Interviewer: The target is thioredoxin from Motilimonas pumila: MMKKLILLFLLSFQAHAELNADMSVFFSYRCKPCEIMKQHLDTFAAKHQVDIHYIEVEQHPELCQQYRVTATPTLFVGEQKVEMKGLQSFQQLDQELLAMLAHLD

The starting binder is a nanobody: QVQLVETGGGLVQAGGSLRLSCATSGFISSADFLGWYRQAPGKERELVASIISGDMIAYADSVKGRFTISRDNAKNTISLEMNSLKPDDTAVYYCNIWTRGRGRSDNWGQGTQVTVSS

Predicted complex (target, then binder):
């Protein structure tokens, strides 16, 4: 009886979702920077044939906790968070994204 | 409520230049979005230039290469340098800011009129 309870408890703690798209974007509908970013990334995805999964943070608090997402927008290539600090243009962002996407394989 | 005051508009010949300025009561250094919009008669307000996530700049296709947005955190001002002006640029120009957790972008100033004659 005690061994079954421990196993069930451990299984429930190990369950989590993973990011399984080329890119994932944590966003909120009430976030002005997210609107600008989405307009850009929709064009980027079409041009470079990239699969982007948009994750609305208020509907997915468990993913935000798991991937330590505390602000929107937050971008991932695979499981790697994109560092946006220091980027000055969307051209620079695209260069960084393409470099990271090349390392997925 | 954030107060916004736009200045620098006026009447200019096509091909001319103007520099708009925006003073704001909110600190632009902490803003997550800084933007310039315009509204022509009978049209909806449209975004023409923006700065997001600190320093990333975007322009509408209709103004790219002609307009330059900039910020001065020390003076707490946002600027729009407009070159090679066309009659289609005629509009009232507005600035706005958005700060996560503080402000909504639904508060507007009076705007500044830009009129480009042919």
């Amino acid at each position: 009886m005690m061994k079954k309870l421990i196993l069930l408890f451990l299984l429930s703690f190990q369950a989590h979702a993973e990011l399984n798209a080329d890119m994932s974007v944590f966003f909120s509908y009430r976030c002005k920077p997210c609107e600008i970013m989405k307009q850009h990334l929709d064009t980027f995805a079409a041009k470079h044939q990239v699969d982007i999964h948009y994750i609305e943070v208020e509907q997915h608090p468990e993913l935000c906790q798991q991937y330590r997402v505390t602000a929107t927008p937050t971008l991932f290539v695979g499981e790697q968070k994109v560092e946006m600090k220091g980027l000055q243009s969307f051209q620079q962002l695209d260069q960084e994204l393409l470099a990271m996407l090349a390392h997925l394989d | 409520q954030v107060q916004l005051v736009e200045t620098g508009g006026g009447l200019v010949q096509a091909g001319g230049s103007l520099r708009l300025s925006c003073a704001t009561s909110g600190f632009i250094s902490s803003a997550d979005f800084l933007g310039w919009y315009r509204q022509a008669p009978g049209k909806e307000r449209e975004l023409v230039a923006s700065i997001i996530s600190g320093d990333m700049i975007a322009y509408a296709d209709s103004v790219k290469g002609r307009f330059t947005i900039s910020r001065d955190n020390a003076k707490n001002t946002i600027s729009l340098e407009m070159n090679s002006l066309k009659p289609d640029d005629t509009a009232v120009y507005y600035c706005n800011i958005w700060t996560r957790g503080r402000g909504r972008s639904d508060n507007w100033g009076q705007g500044t009129q830009v009129t480009v004659s042919s």

Designer: Every structure and outcome here is a prediction, unsupported by experiment.

Interviewer: Numbering each chain sequentially, what does glutamine in place of the binder's Arg100 do?

Designer: This CDR3 arginine hydrogen-bonds to the backbone of target Thr72. The mutant outperforms the start in silico and becomes the baseline. Glutamine keeps that bond, adds another to Thr72, and rests against target Ala71 and Thr72. Its shorter, neutral amide probably fits this loop more closely.

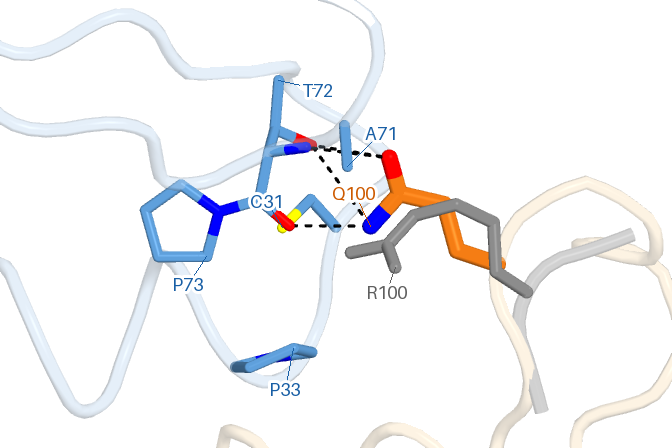
Glutamine (orange) in place of binder Arg100 (gray), with target residues including Ala71 and Thr72 in blue. The close-ups each come from a single predicted structure, whose polar contacts are dashed; the discussion ignores those that don't recur across predictions.

Interviewer: And leucine in place of Asp32, in CDR1?

Designer: The aspartate only grazes target Pro33. Predicted affinity decreases sharply, so Asp32 stays. The mutant cannot be placed reliably on the target. So faint a contact doesn't explain that, though aspartate may help shape the binder's loop.

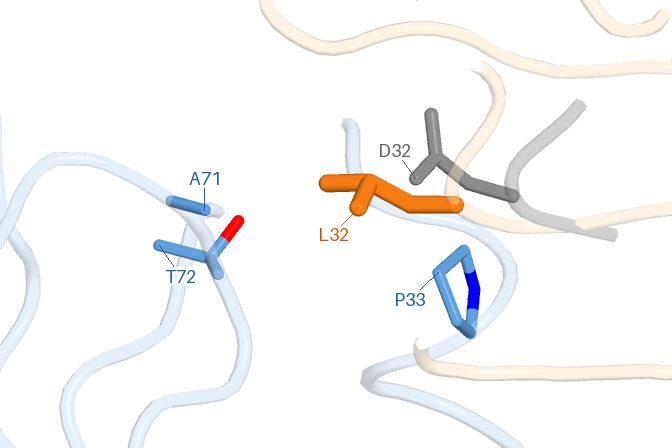
Leucine in place of binder Asp32, with target Pro33, Ala71 and Thr72.

Interviewer: What about leucine in place of Ile57, in CDR2?

Designer: Isoleucine brushes target Gln88, Ser89 and Phe90. The mutant ranks about the same and isn't kept. Leucine still brushes Gln88 and Phe90, while binder Ala58 loses its contact with Phe90. Either side chain seems peripheral.

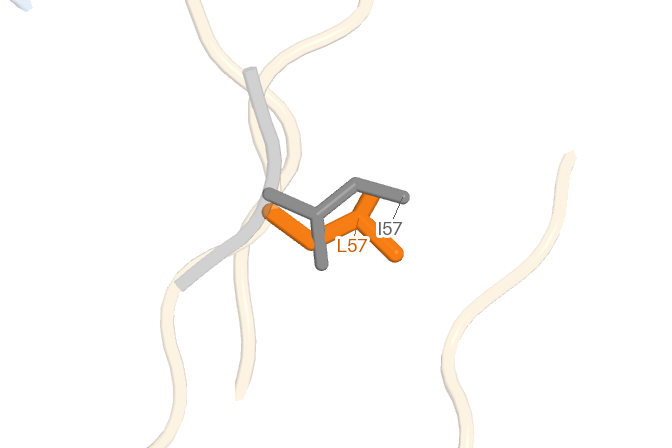
Leucine in place of binder Ile57, with no target residue near enough to draw.

Interviewer: How does isoleucine in place of Asp55 fare?

Designer: This CDR2 aspartate lies against target Gln88. The change is computed to be unfavorable and is dropped. Isoleucine reaches target Gly86, Leu87 and Gln88, but binder Met56 loses Leu87. The new contacts may come at a neighbor's expense.

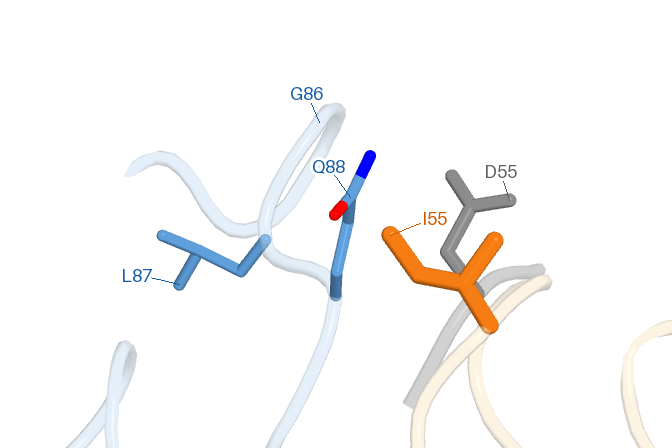
Isoleucine in place of binder Asp55, with target Gly86, Leu87 and Gln88.

Interviewer: Back in CDR3, lysine in place of Gln100?

Designer: Glutamine contacts target Ala71 and hydrogen-bonds to Thr72. The mutant ranks far worse than the baseline, so glutamine remains. Lysine merely skims target Thr70, while binder Asp55 and Met56 lose target Gln88 and Ser89, respectively. An amine can only donate hydrogen bonds, so it probably cannot replace an amide that also accepts them.

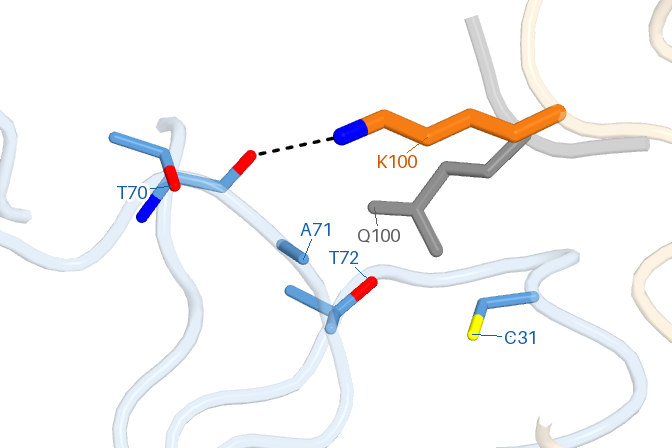
Lysine in place of binder Gln100, with target Thr70, Ala71 and Thr72.

Interviewer: What happens with leucine in place of Met56?

Designer: From CDR2, methionine meets target Leu87, Gln88, Ser89 and Leu93. Predicted affinity increases, making this the baseline. Leucine sits against target Leu87, Ser89 and Phe90, although binder Ala58 loses Phe90. A compact, less flexible hydrophobic side chain may suit this largely nonpolar patch.

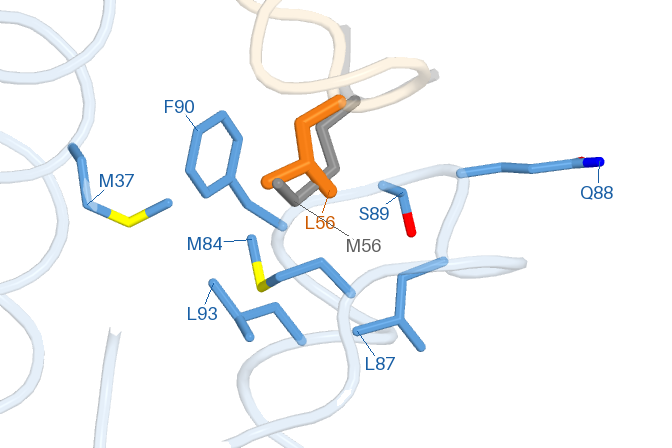
Leucine in place of binder Met56, with target residues including Leu87, Ser89 and Phe90.

Interviewer: And glutamine in place of Arg104, in CDR3?

Designer: Arginine hydrogen-bonds to target Ser28 but lies near target Arg30, another positive charge. The ranking is essentially unchanged, and the baseline stands. Glutamine has just a glancing contact with Arg30. Losing the bond and relieving the repulsion may cancel out.

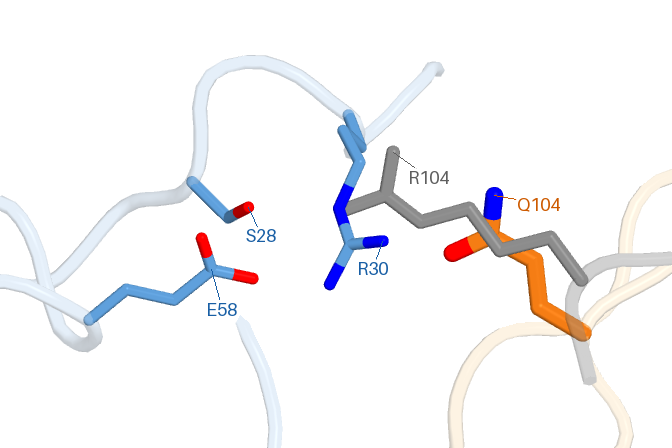
Glutamine in place of binder Arg104, with target Ser28, Arg30 and Glu58.

Interviewer: What does tryptophan in place of binder Leu56 do?

Designer: Leucine contacts target Leu87, Ser89 and Phe90. The change is predicted to weaken binding greatly and is discarded. Tryptophan keeps those partners and adds target Met84, Gln88 and Leu93, but binder Ile52 loses Phe90 and binder Asp55 loses Gln88. The bulky ring probably pushes its neighbors off the target.

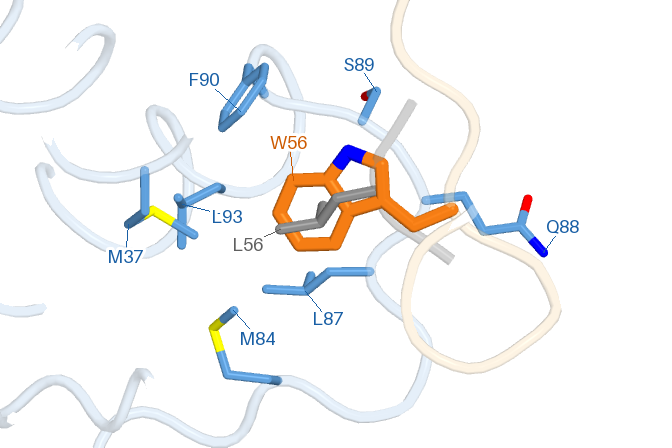
Tryptophan in place of binder Leu56, with target residues including Met84, Leu87, Phe90 and Leu93.

Interviewer: How about glycine in place of binder Arg104?

Designer: The arginine has its bond to target Ser28, close to target Arg30. Predicted affinity holds roughly level, and the change isn't adopted. Glycine makes no lasting target contact, suggesting that the arginine contributes little on balance.

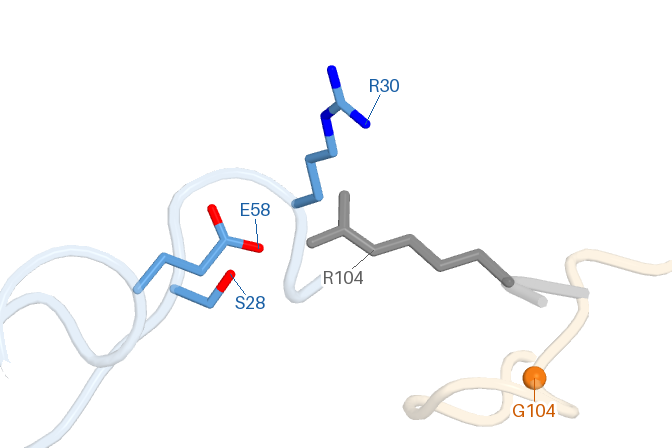
Glycine in place of binder Arg104, with target Ser28, Arg30 and Glu58.

Interviewer: And valine in place of binder Asp55?

Designer: Aspartate rests on target Gln88. The mutant underperforms the baseline in silico, so aspartate stays. Valine meets target Met84 and Leu87 instead, and binder Ile52 gains target Met37. Together with the isoleucine result, this hints that the position prefers a polar residue, or tolerates branching near the backbone poorly.

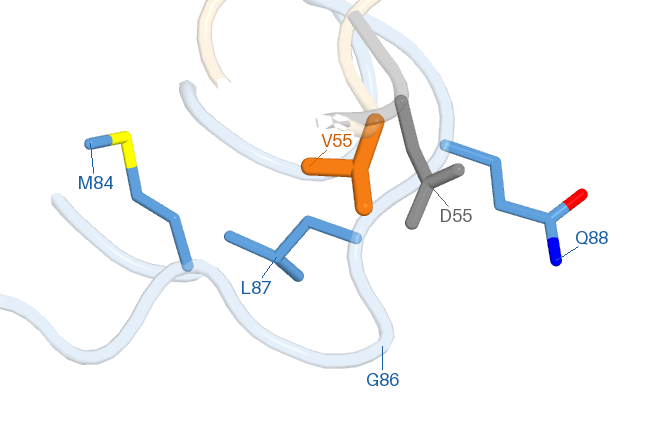
Valine in place of binder Asp55, with target Met84, Gly86, Leu87 and Gln88.

Interviewer: What comes of glutamate in place of binder Leu56?

Designer: Leucine nestles against target Leu87, Ser89 and Phe90. The change is computed to be highly unfavorable, and leucine is retained. No dependable binding arrangement emerges, plausibly because burying a charge against nonpolar side chains is costly.

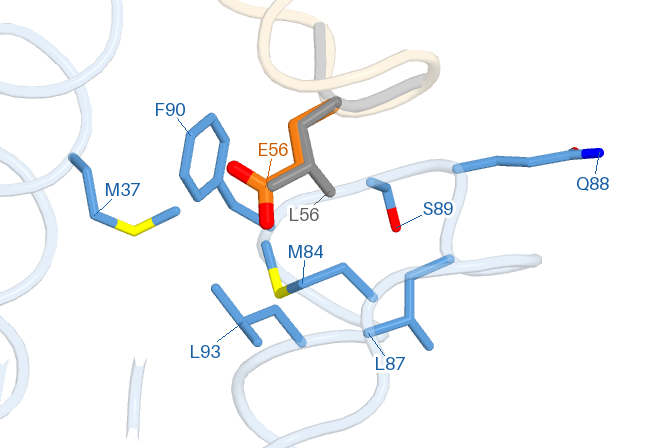
Glutamate in place of binder Leu56, overlaid on the baseline's pose, with target residues including Leu87, Ser89 and Phe90.

Interviewer: And aspartate in place of binder Gln100?

Designer: Glutamine lies against target Thr72 and hydrogen-bonds to it, backbone included. Predicted affinity decreases, so the baseline holds. Aspartate loses the bonds and only grazes Thr72. It is probably too short, and its carboxylate cannot donate a hydrogen bond.

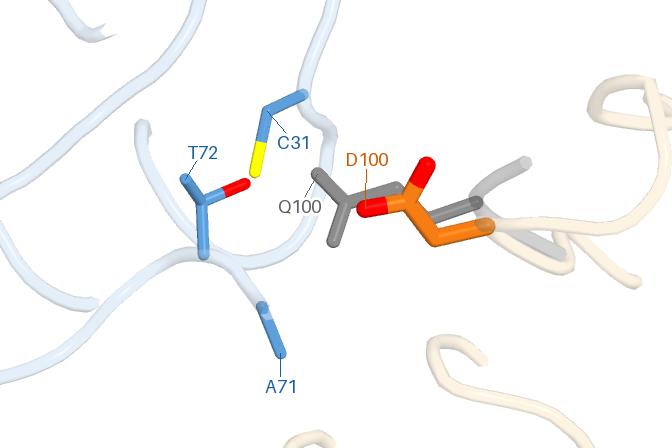
Aspartate in place of binder Gln100, with target Cys31, Ala71 and Thr72.

Interviewer: What about threonine in place of binder Arg104?

Designer: Again, arginine bonds to target Ser28 beside the like charge of target Arg30. The mutant ranks about level with the baseline and isn't carried forward. Threonine finds no consistent partner, which fits the idea that this position matters little.

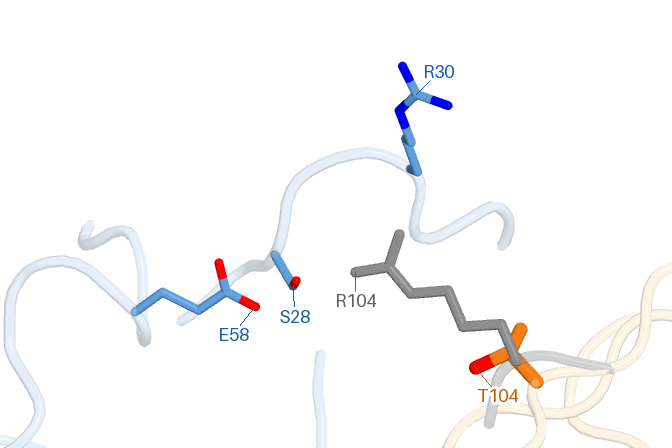
Threonine in place of binder Arg104, with target Ser28, Arg30 and Glu58.

Interviewer: How does glutamine in place of Ser50, in CDR2, turn out?

Designer: Serine lightly contacts target Ile36. The mutant underperforms by a wide margin in silico, so serine stays. Glutamine presses against target Pro33 and Ile36. Binder Phe33 trades target Lys32 for Thr72 and Pro73, binder Ser53 gains target Met84, and binder Ile52 loses target Pro33 and Phe90. The longer side chain appears to wedge the interface into a poorer arrangement.

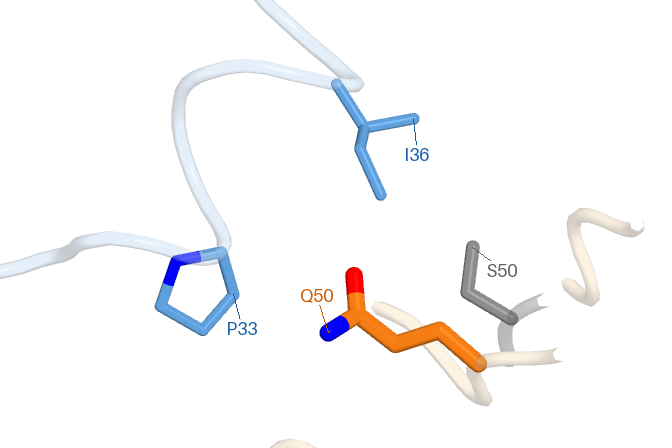
Glutamine in place of binder Ser50, with target Pro33 and Ile36.

Interviewer: And isoleucine in place of Ser53, also in CDR2?

Designer: Serine skims target Pro33, Pro73 and Met84. The change is predicted to strengthen binding and joins the baseline. Isoleucine settles against Pro73 and Met84, probably filling nonpolar space that serine leaves open.

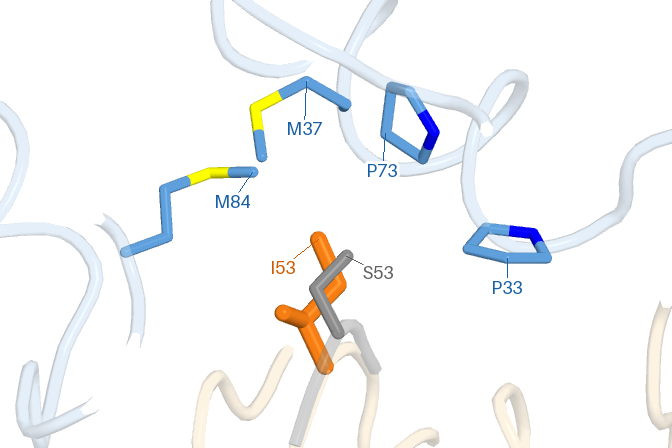
Isoleucine in place of binder Ser53, with target Pro33, Met37, Pro73 and Met84.

Interviewer: What does phenylalanine in place of binder Asp32 do?

Designer: Aspartate has just its faint contact with target Pro33. The mutant ranks far worse and is set aside. As with leucine, its placement on the target is uncertain. The contacts don't say why, but hydrophobic residues here may disturb CDR1.

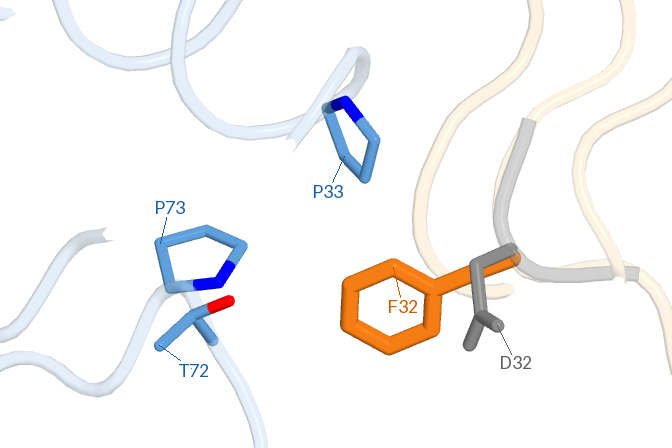
Phenylalanine in place of binder Asp32, overlaid on the baseline's pose, with target Pro33, Thr72 and Pro73.

Interviewer: Which design comes out best overall?

Designer: The one with isoleucine in place of Ser53, leucine in place of Met56 and glutamine in place of Arg100. It ranks far better than the start, and its interface is predicted with confidence.

Its sequence is: QVQLVETGGGLVQAGGSLRLSCATSGFISSADFLGWYRQAPGKERELVASIIIGDLIAYADSVKGRFTISRDNAKNTISLEMNSLKPDDTAVYYCNIWTQGRGRSDNWGQGTQVTVSS

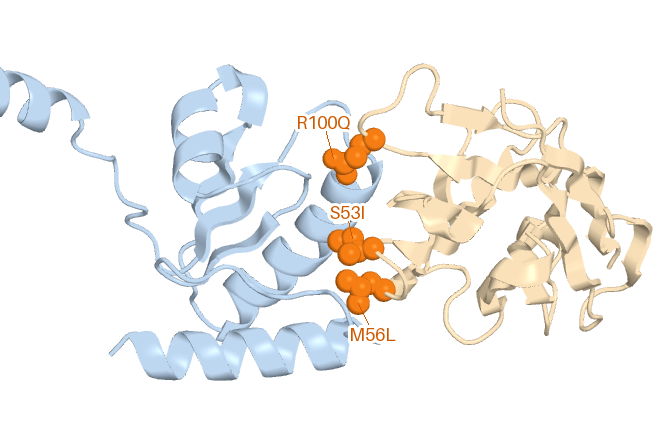
The final complex, with the target pale blue, the binder pale orange, and the side chains of binder Ile53, Leu56 and Gln100 as orange spheres.

Interviewer: So what does this target want from a binder?

Designer: The predictions favor closely fitted hydrophobic side chains supported by specific polar bonds. Binder Phe33, Ile52 and Trp98 together cover target Cys31, Lys32, Pro33, Ile36 and Phe90, while binder Asn96 hydrogen-bonds to Lys32 and binder Asp106 forms a salt bridge with it. None of these is varied, so their importance is inferred from contacts.

Among the varied positions, the predictions favor isoleucine at 53 against target Pro73 and Met84, a medium-sized hydrophobic residue at 56 against target Leu87 and Phe90, and a neutral amide at 100 to bond with target Thr72. Position 104 is tolerant, and 57 accepts leucine.

They disfavor a bulky ring or negative charge at 56, charged residues at 100, glutamine's extra length at 50, and hydrophobic replacements for binder Asp32 or Asp55. Added contacts alone are a poor guide, since several mutants touch more of the target yet rank worse.